The target was a cupin type-2 domain-containing protein from Bradyrhizobium.

Target sequence: MKTTFGLLLAVLLSLPANAQDSPFRKELKRADLTGTNLEVITSISEIKPGESSTLHIHHGEESFYVLEGGTIERPDGQQVPFPTATTGINVRDMPHGAFKVVGDATIKILTVHIVDKGKPLYDRSPSK

Starting binder sequence: MRKFTEKEKKLLLKLGELMKKQGYSVSYIDLNNPEDLEFALKSYKKKSENNPDMKKLFEDFDA

The predicted pose of the binder on its target:
């Protein structure tokens, strides 16, 4: 009877501590950028109609490519297209990503972050 | 919250256009949200320390 209680406690100690991650982002790969203190992170984000991304920064550059586009609503309420194949680079410590997905389509974005190791991927504070 | 002048809003827009010219994406920043404006201007100011063209825009604004 005593052996069953030990297994439950061990599971609770293994939970990850990355509470600042986006709820929409699924990490695919992560590796060190050779010769630096940076890491490379490849992910896919899926943002469904009615879901919102908030204004944030990364502690490094983010390259993105829109795999499946849709329509977004900006914080001022304006609805604008966010087409498939849209690409860009969000520069280190620059605020971005404030929008709501509207219409019928889930927006799917491939992202590559090249960022400082040991910092949260999503933040609202530039590095000191 | 402090109010931002039209001159400061114009500076933000000029900084954004410079970033686009340098090959970066510039996301929408609500010009009527002072917290977001302050966040954006702080980020540009820090970036300007290693970007001579941005540094010039801040120097011209301060003059």

None of these binders was made or assayed, so all structures and effects on binding are predictions.

## Trial 1: K42N

As for K42N, the binder was predicted to bind about as well as before. K42, in its second helix, had no steady contact with the target, and asparagine only grazed the target's S127. Nearby, binder S43 lost its hydrogen bond to the backbone of target D93, at little apparent cost. The starting sequence remained the working design.

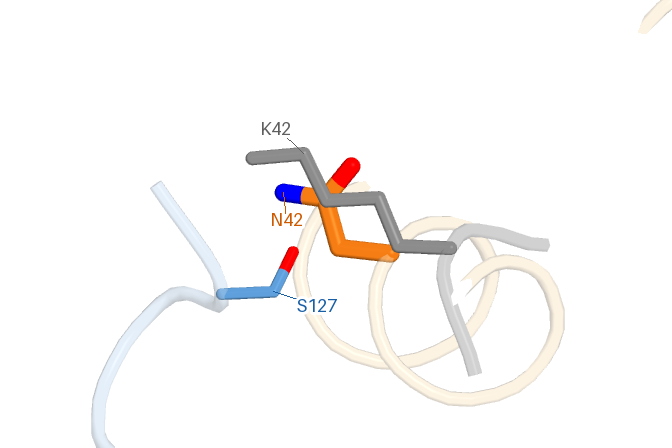
K42N beside target S127, with the old side chain in gray, the new one in orange and target residues in blue. Each close-up shows one of several predicted models, with close polar atoms joined by dashes; the text counts only contacts that most of the models share.

## Trial 2: A40K

The way I read the prediction, A40K was a loss for binding. A40, also in the second helix, had only brushed the target's P95, and with lysine the binder could not be placed reliably. A charge may be unwelcome beside that nonpolar ring. The change was dropped.

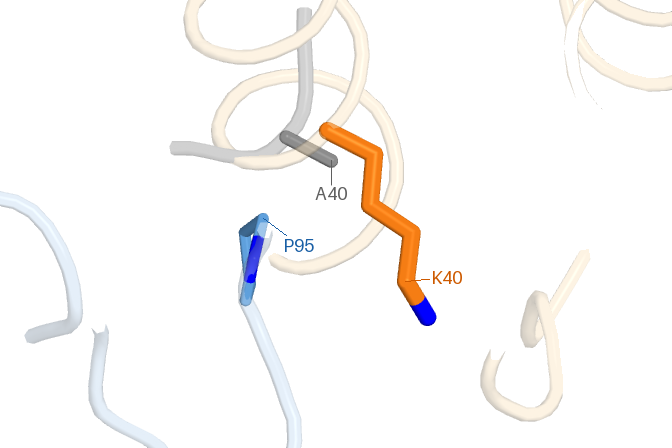
A40K with target P95.

## Trial 3: K47E

In the modelled complex, K47E was affinity-neutral. The lysine, farther along the second helix, had rested against target V91, whereas glutamate put a negative charge near that of target D93. Neither difference seemed to matter much, and K47 was retained.

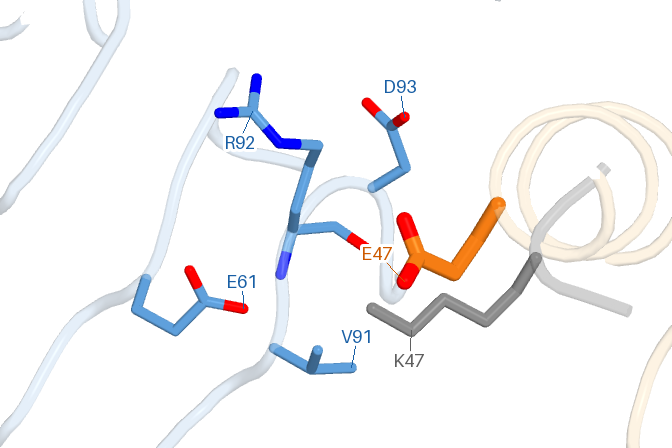
K47E among target E61, V91, R92 and D93.

## Trial 4: A40L

With A40L introduced, the predicted affinity held steady. Leucine packed against target P95 more fully than alanine had. In the binder's loop, S27 gained a hydrogen bond to the backbone of target A98, while Y28 lost both its packing and its hydrogen bond with target D76. These shifts may have cancelled out, and the change was not kept.

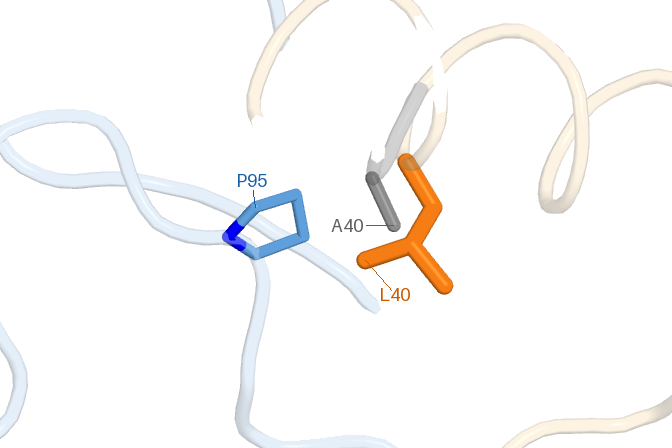
A40L with target P95.

## Trial 5: F39E

F39E left the binder with weaker predicted binding. In the second helix, F39 had lain against the target's L55, I57, P95 and R124, and the glutamate variant gave no dependable complex. A carboxylate was probably a poor substitute for a ring on this largely hydrophobic patch, even with an arginine nearby. F39 stayed.

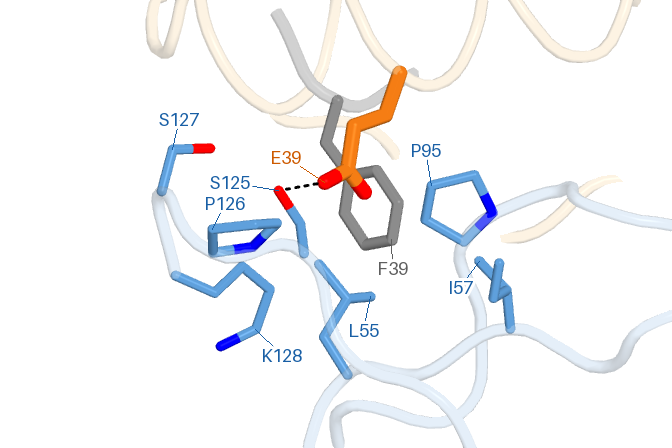
F39E with target L55, I57, P95 and S125 through K128.

## Trial 6: S43W

I read S43W as a loss for predicted binding. The small serine in the second helix had touched target P95 and hydrogen-bonded to the backbone of target D93. With tryptophan the binder's position became uncertain, perhaps because the helix lay too close to this target loop to admit an indole. The change was discarded.

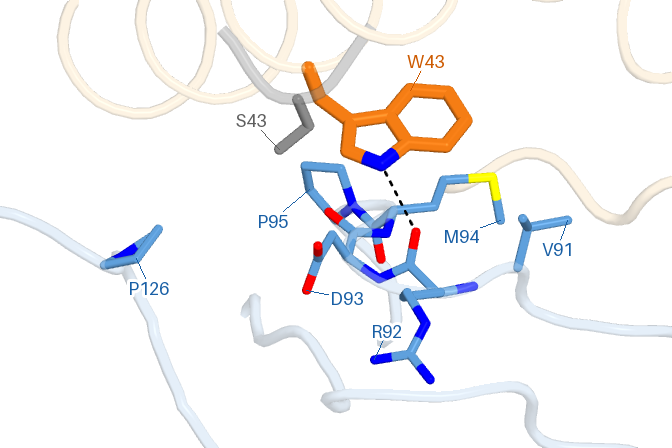
S43W with target V91 through P95 and P126.

## Trial 7: S25F

For the binder in complex with the target, S25F was computed to enhance affinity. S25, in the loop between the helices, had held the target's strand residue I89 through both backbone and side-chain hydrogen bonds. Phenylalanine kept the backbone pairing and laid its ring against target F64 and G88. Covering that surface was apparently worth more than the hydroxyl's bond. This became the working design.

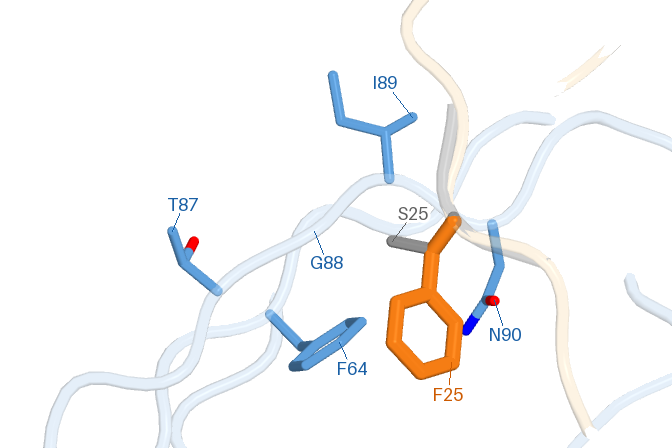
S25F with target F64 and T87 through N90.

## Trial 8: A40F

With A40F added, the predicted affinity rose sharply. Where alanine had scarcely reached target P95, phenylalanine packed against L55, M94 and P95, although binder I29 lost its contact with L55. The broad nonpolar ring seemed to fill a space that leucine had only partly used and that did not suit lysine. A40F joined S25F in the working design.

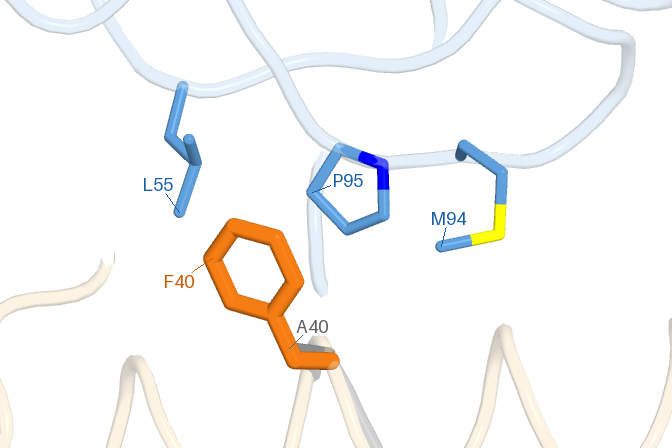
A40F with target L55, M94 and P95.

## Trial 9: E38L

As for E38L, the binder ended up with far weaker predicted binding. E38, in the second helix, had made no persistent contact with the target, yet the leucine variant had no well-defined binding position. The contacts did not explain this, and E38 was left in place.

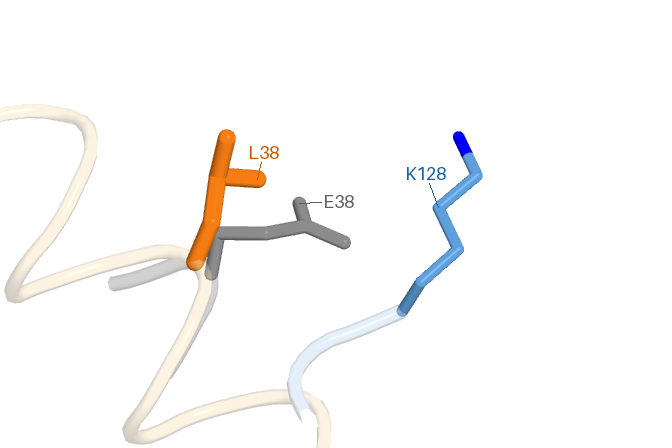
E38L with target K128.

## Trial 10: S43A

As I saw it, S43A was a predicted gain for binding. In the working design, serine had packed against target M94 and P95 and hydrogen-bonded to the D93 backbone. Alanine kept the packing without that bond, and binder M19, in the first helix, lost contact with target V91. A small nonpolar group probably suited this close approach better than a hydroxyl. The change was carried forward.

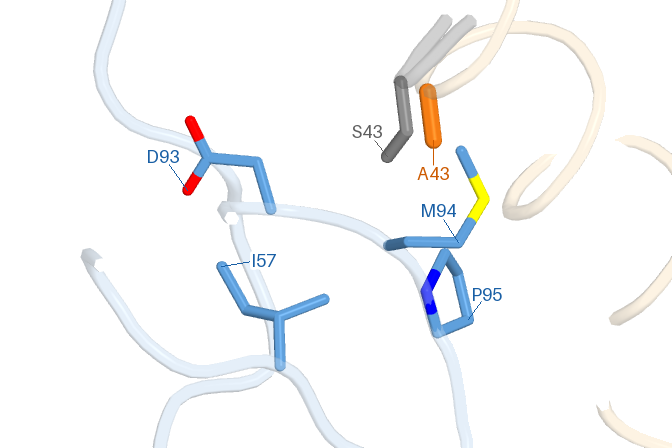
S43A with target I57, D93, M94 and P95.

## Trial 11: Y28M

In the computed complex, Y28M was an affinity-neutral change. Methionine lay against target R74, P75 and D76, as the loop tyrosine had, but lacked its hydrogen bond to D76. Binder M19 also regained target V91. The hydrogen bond therefore appeared dispensable when the packing survived. The working design kept Y28.

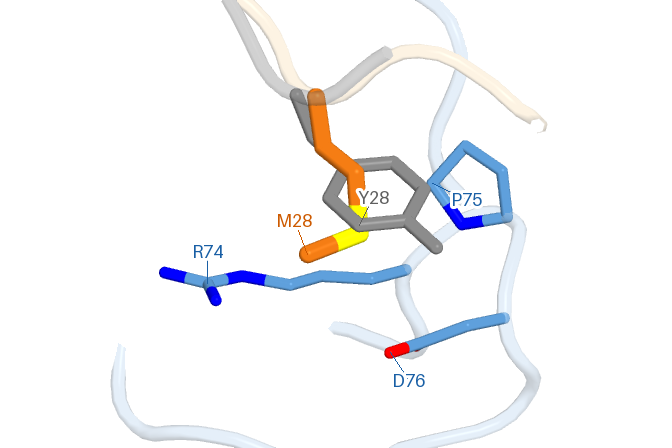
Y28M with target R74, P75 and D76.

## Trial 12: F25W

With F25W in place, the modelled affinity rose. Tryptophan preserved the backbone pairing with target I89 and phenylalanine's contacts with F64 and G88, and it also reached F82, T86 and N90. The progression from serine to phenylalanine to tryptophan suggested that these target strands rewarded a wide aromatic face. W25 entered the working design.

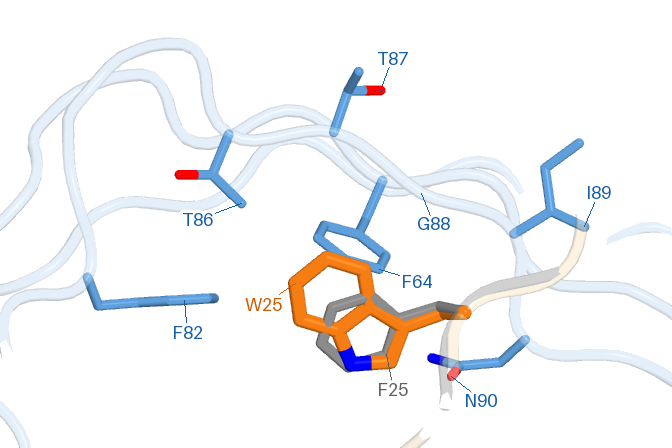
F25W with target F64, F82 and T86 through N90.

## Trial 13: A43L

With A43L, the binder ended up binding far worse in the prediction. Alanine had sat against target M94 and P95, but leucine met D93 and M94 instead. Binder W25 lost target G88 and N90, and binder S27 lost H96.

New contacts did not compensate: binder M19 touched V91, S27 hydrogen-bonded to the P95 backbone, and the Y28 backbone bonded to K128. The extra bulk probably pushed the binder out of its fit, so A43 stayed.

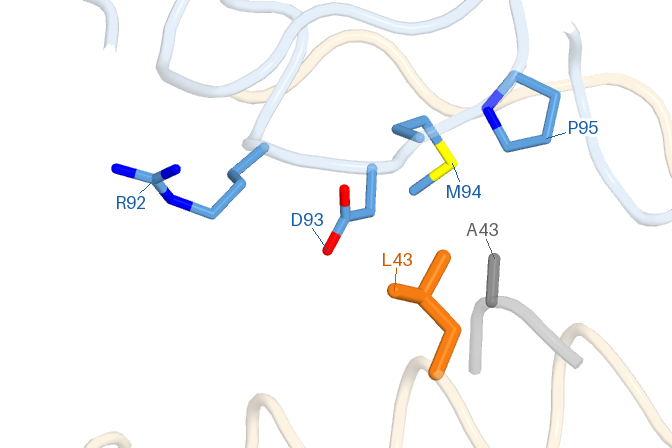
A43L with target R92 through P95.

## Trial 14: F40H

To my reading, F40H was a large loss for predicted binding. Histidine packed against target L55 and P95, just as phenylalanine did in the working design, so the contacts alone did not account for it. Its smaller, more polar ring was plausibly a poorer match for that hydrophobic surface, in keeping with the lysine result. F40 was retained.

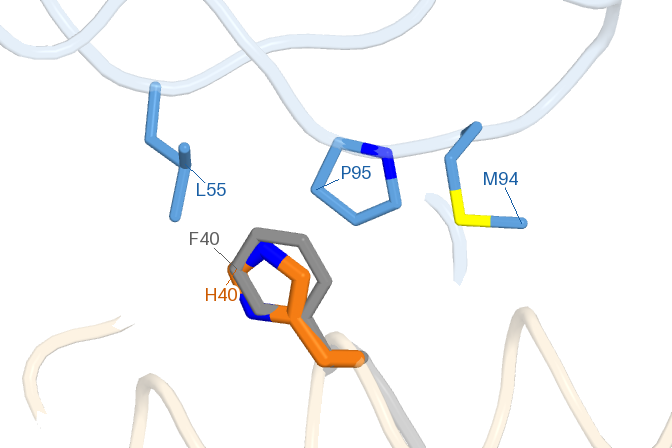
F40H with target L55, M94 and P95.

## Trial 15: F39G

For the modelled complex, F39G was strongly affinity-reducing. Phenylalanine had covered target L55, I57 and P95, while glycine only skimmed P95, S125 and P126. Binder F40 lost L55 and picked up M94, binder A43 lost P95, and binder M19 moved from M94 to V91.

A new salt bridge between binder K46 and target D93 did not make up the difference. As with glutamate, removing the ring probably cost a hydrophobic anchor, and glycine may also have loosened the helix. The change was dropped.

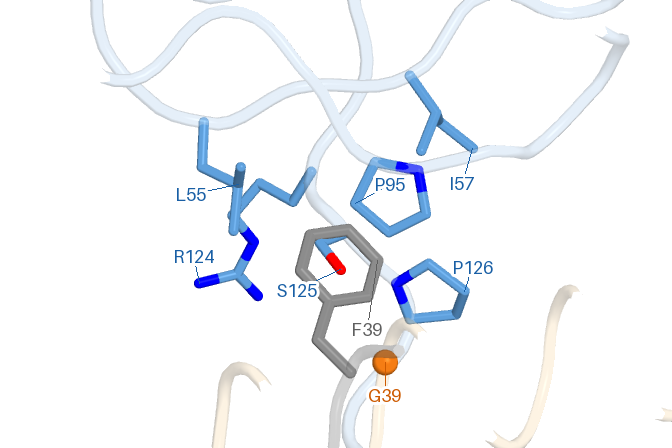
F39G with target L55, I57, P95 and R124 through P126.

## Trial 16: A43I

With A43I introduced, the predicted affinity fell steeply. Alanine had fitted against target M94 and P95, but the isoleucine variant yielded no trustworthy arrangement of the two chains. Like tryptophan and leucine, isoleucine was probably too large for the gap. The working design was unchanged.

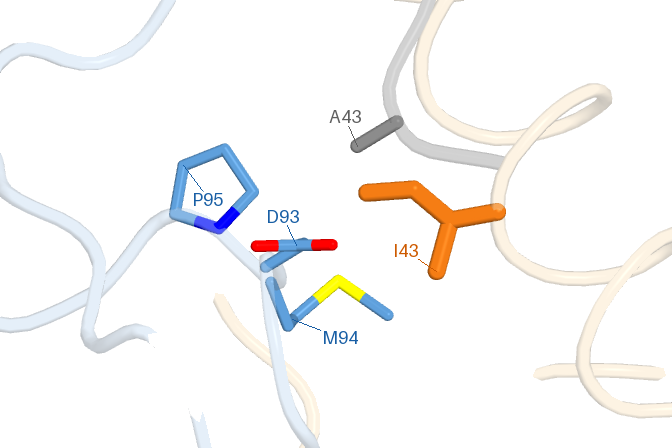
A43I with target D93, M94 and P95.

## The final design and what the target wanted

The best design came from trial 12 and carried S25W/A40F/S43A. It was predicted to bind far better than the starting binder, with a confidently modelled interface.

Final binder sequence: MRKFTEKEKKLLLKLGELMKKQGYWVSYIDLNNPEDLEFFLKAYKKKSENNPDMKKLFEDFDA

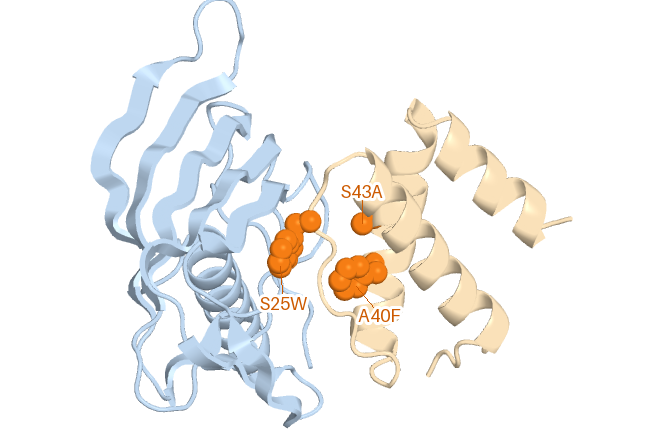
The final complex, with the target in pale blue, the binder in pale orange and the side chains that differ from the start as orange spheres.

The predictions favored aromatic packing in two regions. In the binder's loop, position 25 did best with tryptophan, spread over the target strands around F64, F82 and G88 while its backbone paired with I89. In the second helix, positions 39 and 40 did best with phenylalanine, together covering target L55, I57 and P95. Position 43 needed a very small side chain against target M94 and P95, preferably alanine.

Other positions were more forgiving. Methionine served about as well as tyrosine at binder position 28, against target R74 through D76, and K42N and K47E made little difference. Binder M19, Y24, S27, D30, D36 and Y44 also touched the target but were never varied.

The predictions argued against glutamate or glycine at 39, lysine or histidine at 40, and bulk at 43. They also favored keeping E38, although it had no steady contact with the target.